# Designing a nanobody against the molybdopterin synthase sulfur carrier subunit

Target, from Bacteria candidate phyla: MSSAVCGGGRRARVTRVVFLIPSPLRPLAGGRSRLDVEVAKSPLRLGEALDAMWARYPALCDRVLPELGDHRPHVNVFVGPESCRWSGGLATPVPDGAEVAILPAVSGGSR

Starting nanobody, numbered sequentially: EVQLVESGGGVVQPGGSLRLSCVASRITFSSSYMAWYRQTPGNQRDWLATISSAGRTVYADSVKGRFTVSRDNAKNTVYLQMNSLRPEDTALYYCRDLYYDYWGQGTLVTVSS

Computed backbone of the complex, before any changes:
């Protein structure tokens, strides 16, 4: 990392992600409802964001990762604000400051 | 052309071992989550194991302790090591790229005396 003038330091691009953790999973996330994660990659995709989260919270990985290929998942992962969330799979773009919600599925596979 | 090609299937005795390979072509393999499935006569594919892009693994209860998934990103390859094989493990085994949602053509494993 090289020195920088004010307001413009050299850096690998960083994407800031907030993971929103539902109440039943919070014991696996240190009791937190929100996990702030920075990833030194831009552009960032959902799979890469999840890998960064799981490095810090491996018990969440054990609970969530099996659901990602399931046709009837018990949890779903969404990117975006609550009013327009979308579950587009692991290639879904994750913009800087994005919220990534882990939500219980209603009757498996509901949106 | 983008392909996943499974290999390593064959006939093996109960209690035996096989190692399946899945080679990915023309994708960004290092970012992919890879999974193994199997299909018995019938029509439903059963999930067996997933490995994340960072190498974290999870397994279905039916294979936990007997099967191990691993990856070699330099070779664009994911492996399924199958130990203590049983007749009920006889199936067509598929790999799947969960990032791009591609499936391989399958490799047949037959466990019989």
């Amino acid at each position: 990392m090289s020195s920088a003038v004010c307001g413009g330091g050299r850096r690998a691009r960083v994407t800031r992600v907030v993971f929103l953790i539902p109440s039943p999973l919070r014991p696996l996330a240190g009791g937190r409802s929100r996990l702030d994660v920075e990833v030194a990659k831009s552009p960032l995709r959902l799979g890469e964001a999840l890998d960064a989260m799981w490095a810090r919270y491996p018990a969440l990985c054990d609970r969530v990762l099996p659901e990602l290929g399931d046709h009837r998942p018990h949890v779903n992962v969404f990117v975006g604000p609550e009013s327009c969330r979308w579950s587009g799979g692991l290639a879904t773009p994750v913009p800087d400051g994005a919220e990534v919600a882990i939500l219980p599925a209603v009757s498996g596979g509901s949106r | 052309e983008v392909q996943l090609v499974e290999s390593g299937g064959g006939v093996v005795q109960p209690g035996g071992s096989l190692r399946l390979s899945c080679v990915a072509s023309r994708i960004t393999f290092s970012s992919s989550y890879m999974a193994w499935y199997r299909q018995t006569p019938g029509n439903q594919r059963d999930w067996l194991a997933t490995i994340s892009s960072a190498g974290r693994t999870v397994y279905a209860d039916s294979v936990k302790g007997r099967f191990t998934v691993s990856r070699d990103n330099a070779k664009n390859t994911v492996y399924l090591q199958m130990n203590s094989l049983r007749p009920e493990d006889t199936a067509l085994y598929y790999c799947r790229d969960l990032y791009y949602d591609y499936w391989g053509q399958g490799t047949l494993v037959t466990v019989s005396s």

All structures and outcomes here are computed, and no experiment confirms them.

## Design 1

Problem: Would p.Tyr33Val be a gain or a loss for target binding?

Solution: A large predicted loss. The binder's CDR1 Tyr33 hydrogen-bonds to target Asp51 and the Gly47 backbone, and packs against both, plus Trp54, Leu65, Leu68 and Leu90. Valine yields no reliable pose, probably lacking the necessary reach and hydroxyl.

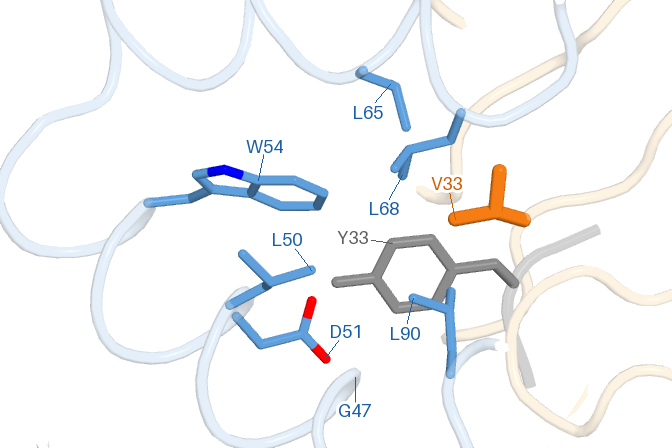
Mutation p.Tyr33Val near target Gly47, Asp51 and Leu65, with the old side chain gray, the new orange and target residues blue. Each close-up shows one of several predicted models, with close polar atoms joined by dashes; the description keeps to bonds found in a majority of the models.

## Design 2

Problem: Would p.Leu98Pro improve the binder?

Solution: Probably not; it looks far worse. CDR3 Leu98 only grazes target Gly69 and Leu90, yet proline leaves the pose uncertain. Its rigid ring and missing amide hydrogen may distort the loop.

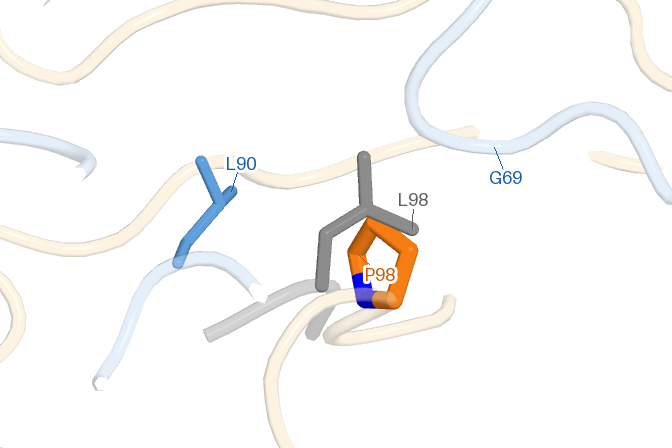
Mutation p.Leu98Pro, overlaid beside target Gly69 and Leu90.

## Design 3

Problem: With p.Tyr33Gly, p.Ser53Thr and p.Arg96Tyr, does the binder become less sticky?

Solution: Yes, much less, by prediction. Originally, CDR2 Ser53 hydrogen-bonds to target Asp51, and CDR3 Arg96 brushes target Gly69. No dependable pose remains. Losing the tyrosine ring is a plausible cause, though the mutations cannot be separated.

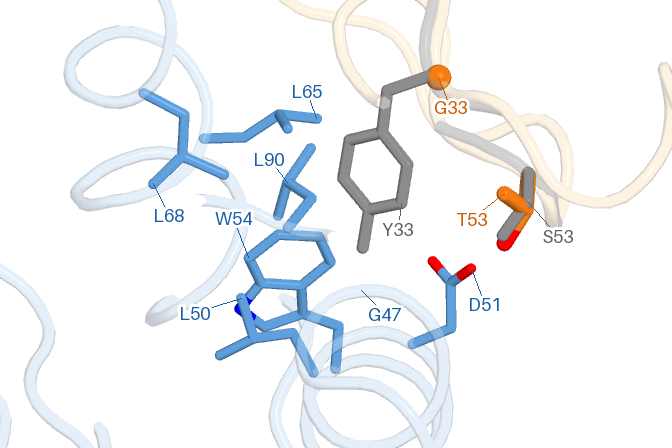
Mutations p.Tyr33Gly and p.Ser53Thr, overlaid near target Asp51 and Trp54.

## Design 4

Problem: Does the variant with p.Thr50Leu, p.Ser53Ala and p.Arg96Gln at least match the working design, still the starting nanobody?

Solution: No, it is predicted to fall far short, without a trustworthy pose. Leucine may crowd target Leu65, where CDR2 Thr50 packs, while Ala53 lacks serine's hydroxyl for target Asp51. Gln96 also removes a charge, so blame is unresolved.

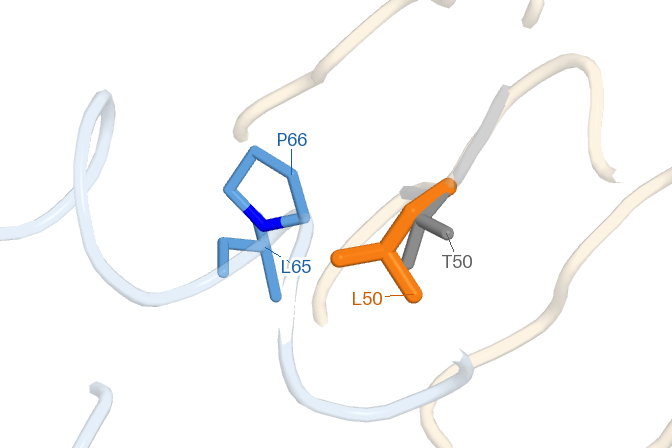
Mutation p.Thr50Leu, overlaid beside target Leu65 and Pro66.

## Design 5

Problem: Is p.Ser52Asp a gain or a loss?

Solution: A large computed loss. CDR2 Ser52 hydrogen-bonds to target Asp51. Aspartate would bring two negative charges together, which likely explains why no convincing pose emerges.

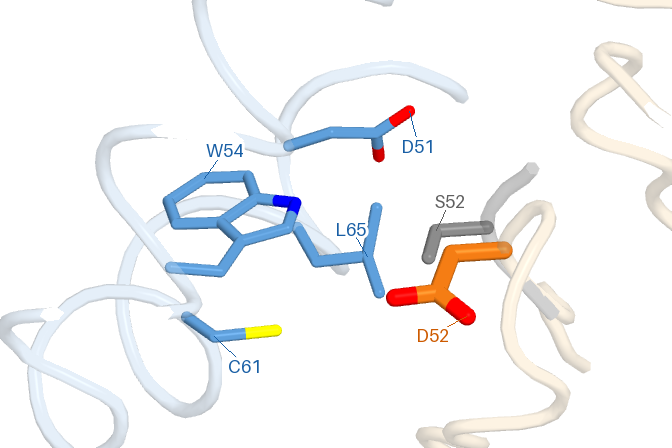
Mutation p.Ser52Asp near target Asp51 and Trp54.

## Design 6

Problem: Would p.Tyr33Trp make the binder better?

Solution: Probably not; it looks much worse, and its placement is unreliable. Tryptophan stays aromatic but is bulkier and lacks the hydroxyl. The target site around Gly47 and Asp51 seems to need tyrosine's particular shape and hydrogen bonding.

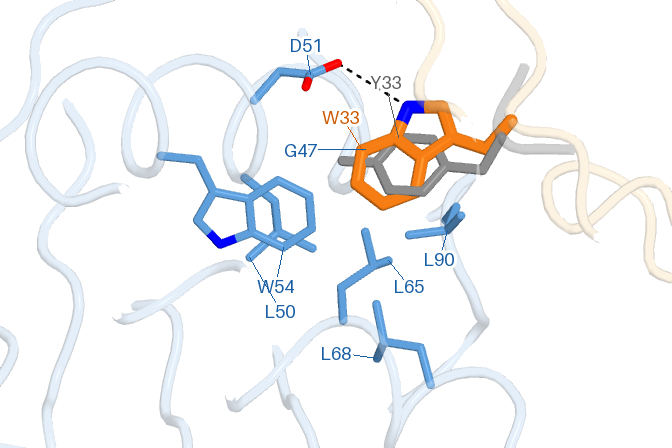
Mutation p.Tyr33Trp among target Gly47, Asp51, Trp54 and Leu65.

## Design 7

Problem: Do p.Ser53Lys, p.Ala54His and p.Tyr99Phe weaken the binder's grip?

Solution: Yes, the expected grip is far weaker. In CDR2, Ser53 and the Ala54 backbone hydrogen-bond to target Asp51, while CDR3 Tyr99 rests on target Arg45, Leu90 and Ala91. The variant has no credible pose. Two larger residues may crowd the aspartate, but no mutation is isolated.

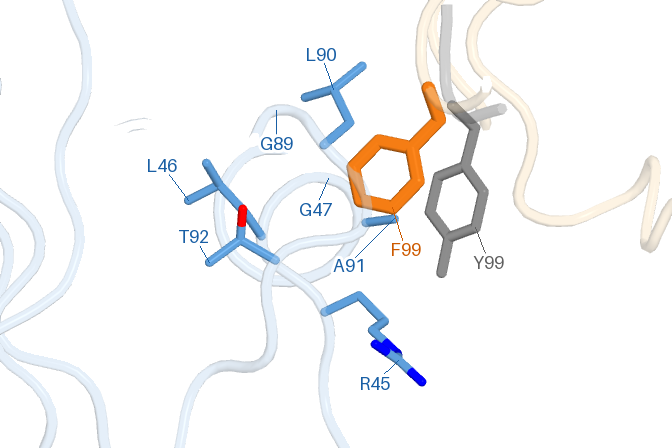
Mutation p.Tyr99Phe, overlaid near target Arg45, Leu90 and Ala91.

## Design 8

Problem: The binder must be at least as good as the working design. Does p.Phe29Asp clear that bar?

Solution: Yes, it is predicted to surpass it, and becomes the working design. CDR1 Phe29 has no steady target contact, whereas aspartate forms a salt bridge with target loop residue Arg45. Binder Tyr100 also gains contacts with target Arg45 and Ala91, and binder Tyr99 with target Gly47. These additions apparently outweigh losing the binder's Tyr33 packing on target Leu68 and its Ala54 backbone bond to target Asp51.

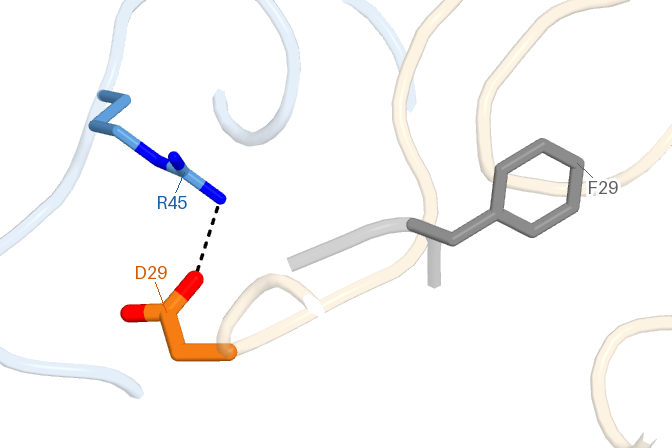
Mutation p.Phe29Asp, overlaid beside target Arg45.

## Design 9

Problem: Are p.Ser30Asp, p.Met34Ile and p.Ser52Thr together a gain or a loss?

Solution: A predicted gain, and all three join the working design. CDR1 positions 30 and 34 make no steady target contact before or after. Thr52, with its extra methyl, packs on target Leu65 in place of serine's hydrogen bond to target Asp51. Binder Ala54 stops packing on that aspartate, but binder Leu98 and Tyr99 gain backbone-to-backbone hydrogen bonds with target Leu90 and Ala91. That pairing may help, though no single mutation earns the credit.

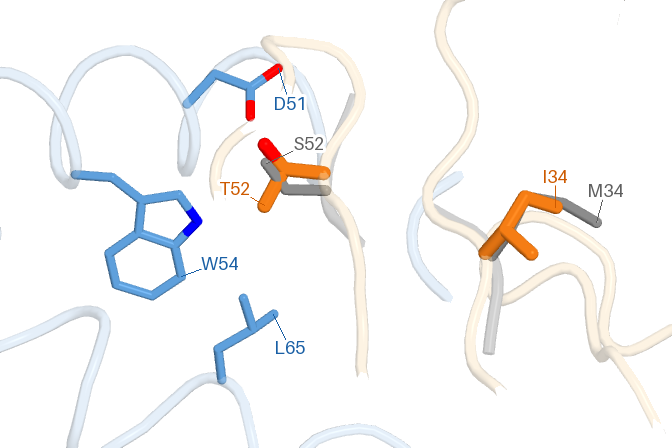
Mutations p.Ser52Thr and p.Met34Ile, with target Asp51, Trp54 and Leu65.

## Design 10

Problem: Would p.Asp29Phe, p.Ser31Thr and p.Tyr99Met improve the binder?

Solution: Probably not; it looks far worse. Phe29 gives up the salt bridge to target Arg45. Met99 keeps its backbone bond but loses side-chain packing on target Arg45 and Ala91. CDR1 position 31 merely shifts its light touch from target Arg45 to Lys41 and Glu48. Binder Leu98 also loses its backbone bond. Together, the changes suggest a loosened hold on the target's loops.

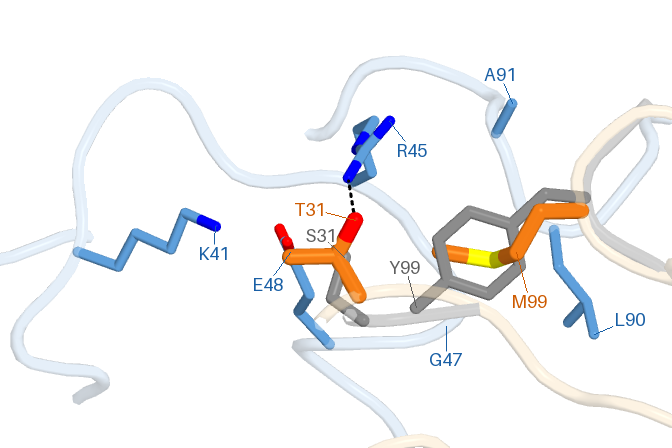
Mutations p.Tyr99Met and p.Ser31Thr near target Arg45, Glu48 and Ala91.

## Design 11

Problem: With p.Tyr33Met, does the binder become less sticky?

Solution: Yes, it is modelled as less sticky. Methionine packs against target Leu65, Leu68 and Leu90, but loses tyrosine's hydrogen bonds to target Gly47, Asp51 and Trp54. Both CDR3 backbone bonds vanish too, despite new contacts from binder Ser31 and Thr52. A flexible hydrophobic chain seems to do only part of tyrosine's job.

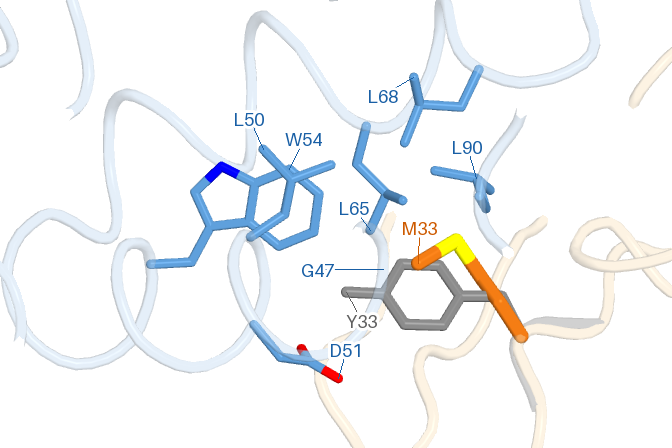
Mutation p.Tyr33Met among target Asp51, Leu65, Leu68 and Leu90.

## Design 12

Problem: Does the combination of p.Arg56His, p.Arg96Asn and p.Tyr99Phe measure up to the working design?

Solution: No, it falls short in the prediction. CDR2 His56 keeps target Cys61 and gains a hydrogen bond to Asp62, but loses arginine's packing on Trp54. Asn96 drops a hydrogen bond to the target's Gly69 backbone. Phe99 preserves tyrosine's contacts, so the arginine replacements are the likelier causes.

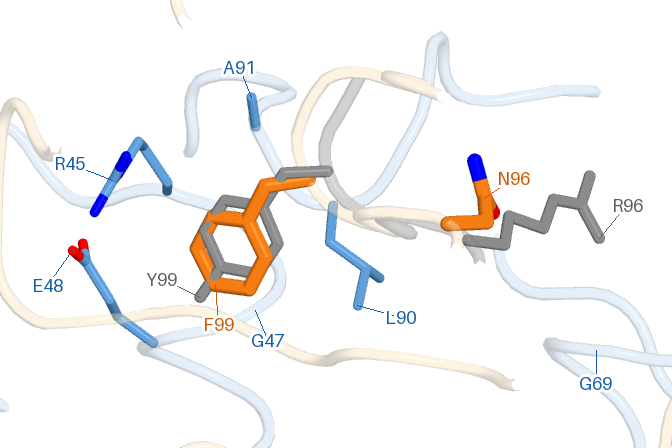
Mutations p.Tyr99Phe and p.Arg96Asn near target Arg45, Gly69 and Leu90.

## Design 13

Problem: Would p.Arg56Ser be a gain or a loss?

Solution: A large predicted loss. Binder Arg56 lies against target helix residues Trp54 and Cys61, while serine only skims the cysteine. New contacts between binder Ser31 and target Glu48 do not compensate. Arginine's long chain and flat, charged tip probably suit the tryptophan ring.

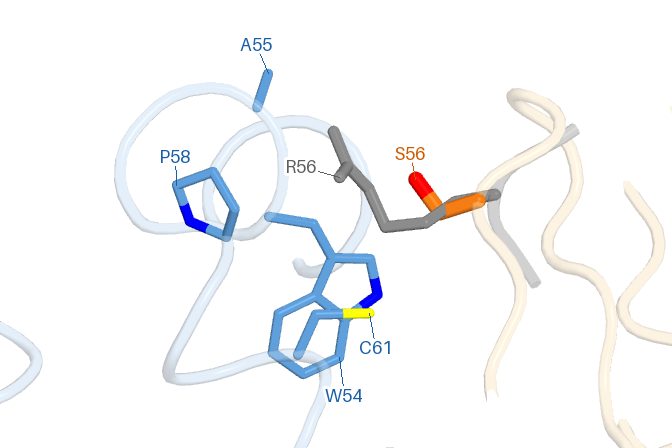
Mutation p.Arg56Ser beside target Trp54 and Cys61.

## Design 14

Problem: Would p.Asp29Met, p.Ser31Asp and p.Tyr33Ile make the binder better?

Solution: Probably not; it looks much worse, with no secure pose. Met29 cannot form a salt bridge with target Arg45, and Ile33 lacks tyrosine's ring and hydroxyl. Asp31 replaces a serine that barely reaches the target and might repel target Glu48. Each could contribute.

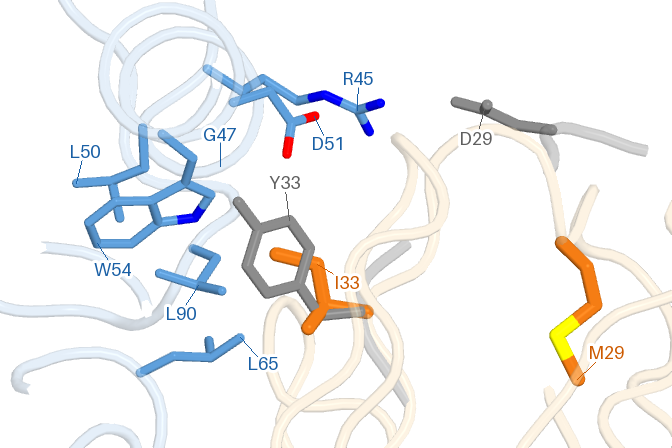
Mutations p.Tyr33Ile and p.Asp29Met, overlaid near target Arg45 and Asp51.

## Design 15

Problem: Do p.Tyr33Trp, p.Leu98Gln and p.Tyr100Trp reduce stickiness?

Solution: Yes, computed binding drops sharply and the pose becomes doubtful. In CDR3, Leu98 packs on target Leu90 and Tyr100 on target Ala91; polar glutamine and bulky tryptophan may fit poorly there. However, p.Tyr33Trp alone causes a large drop in Design 6 and could suffice here.

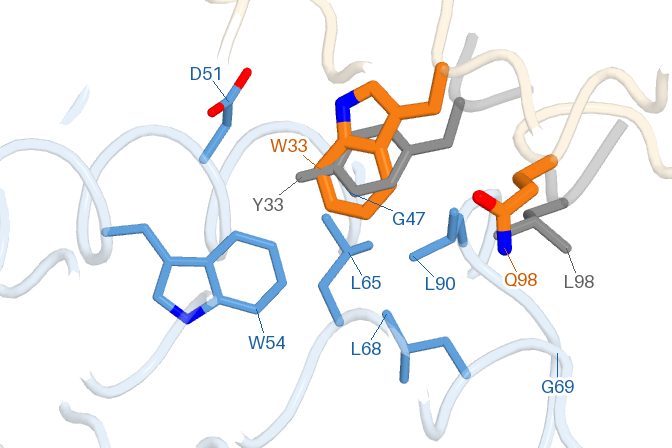
Mutations p.Tyr33Trp and p.Leu98Gln near target Asp51, Gly69 and Leu90.

## Design 16

Problem: Is the p.Ala54Lys variant at least as good as the working design?

Solution: Yes, it is predicted to be better, and the mutation is kept. CDR2 Ala54 now hardly reaches target Asp51, whereas the longer lysine packs against it. Opposite charges may help, although no salt bridge appears.

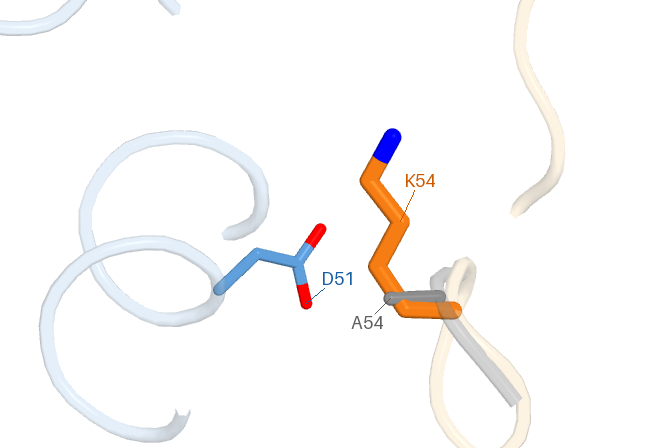
Mutation p.Ala54Lys beside target Asp51.

## The resulting binder

Design 16 is the best overall, carrying p.Phe29Asp, p.Ser30Asp, p.Met34Ile, p.Ser52Thr and p.Ala54Lys. Its predicted binding is far better than the starting nanobody's, with a confidently modelled interface.

Final sequence: EVQLVESGGGVVQPGGSLRLSCVASRITDDSSYIAWYRQTPGNQRDWLATITSKGRTVYADSVKGRFTVSRDNAKNTVYLQMNSLRPEDTALYYCRDLYYDYWGQGTLVTVSS

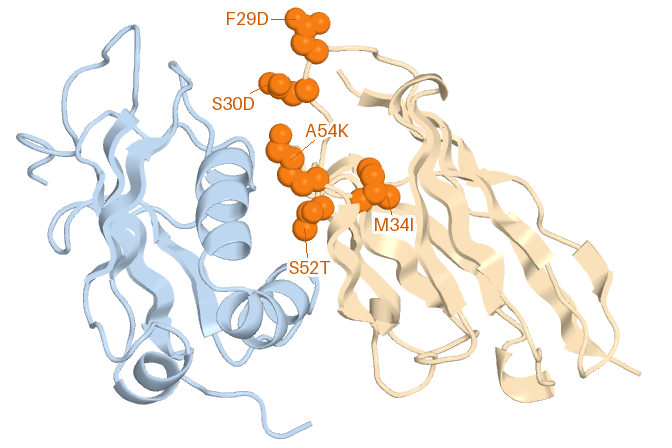
The final complex, with the target pale blue, the binder pale orange and mutated side chains as orange spheres.

## What this target wants

The predictions favor tyrosine at binder position 33, packing between the target's helices and Leu90 while hydrogen-bonding to Gly47, Asp51 and Trp54. Every replacement tried fares worse. They also favor the long arginine at binder position 56 against target Trp54.

Acidic CDR1 residues appear to suit the target's basic loop. Binder Asp29 first supplies the salt bridge, but in the final model binder Asp30 pairs with target Lys41 and Arg45, despite lying near Glu48. Around target Asp51 and Leu65, the favored arrangement is lysine at binder position 54 and compact threonines at 50 and 52.

In CDR3, the models favor Leu98 and an aromatic residue at 99, their backbones paired with target Leu90 and Ala91, and Tyr100 reaching target Arg45. Binder framework residues Tyr37, Gln44 and Trp47 add contacts around target Pro66, Gly69 and His71, though none is tested by mutation.

The predictions argue against aspartate at binder position 52, proline at 98, a short side chain at 56 and replacing Tyr33.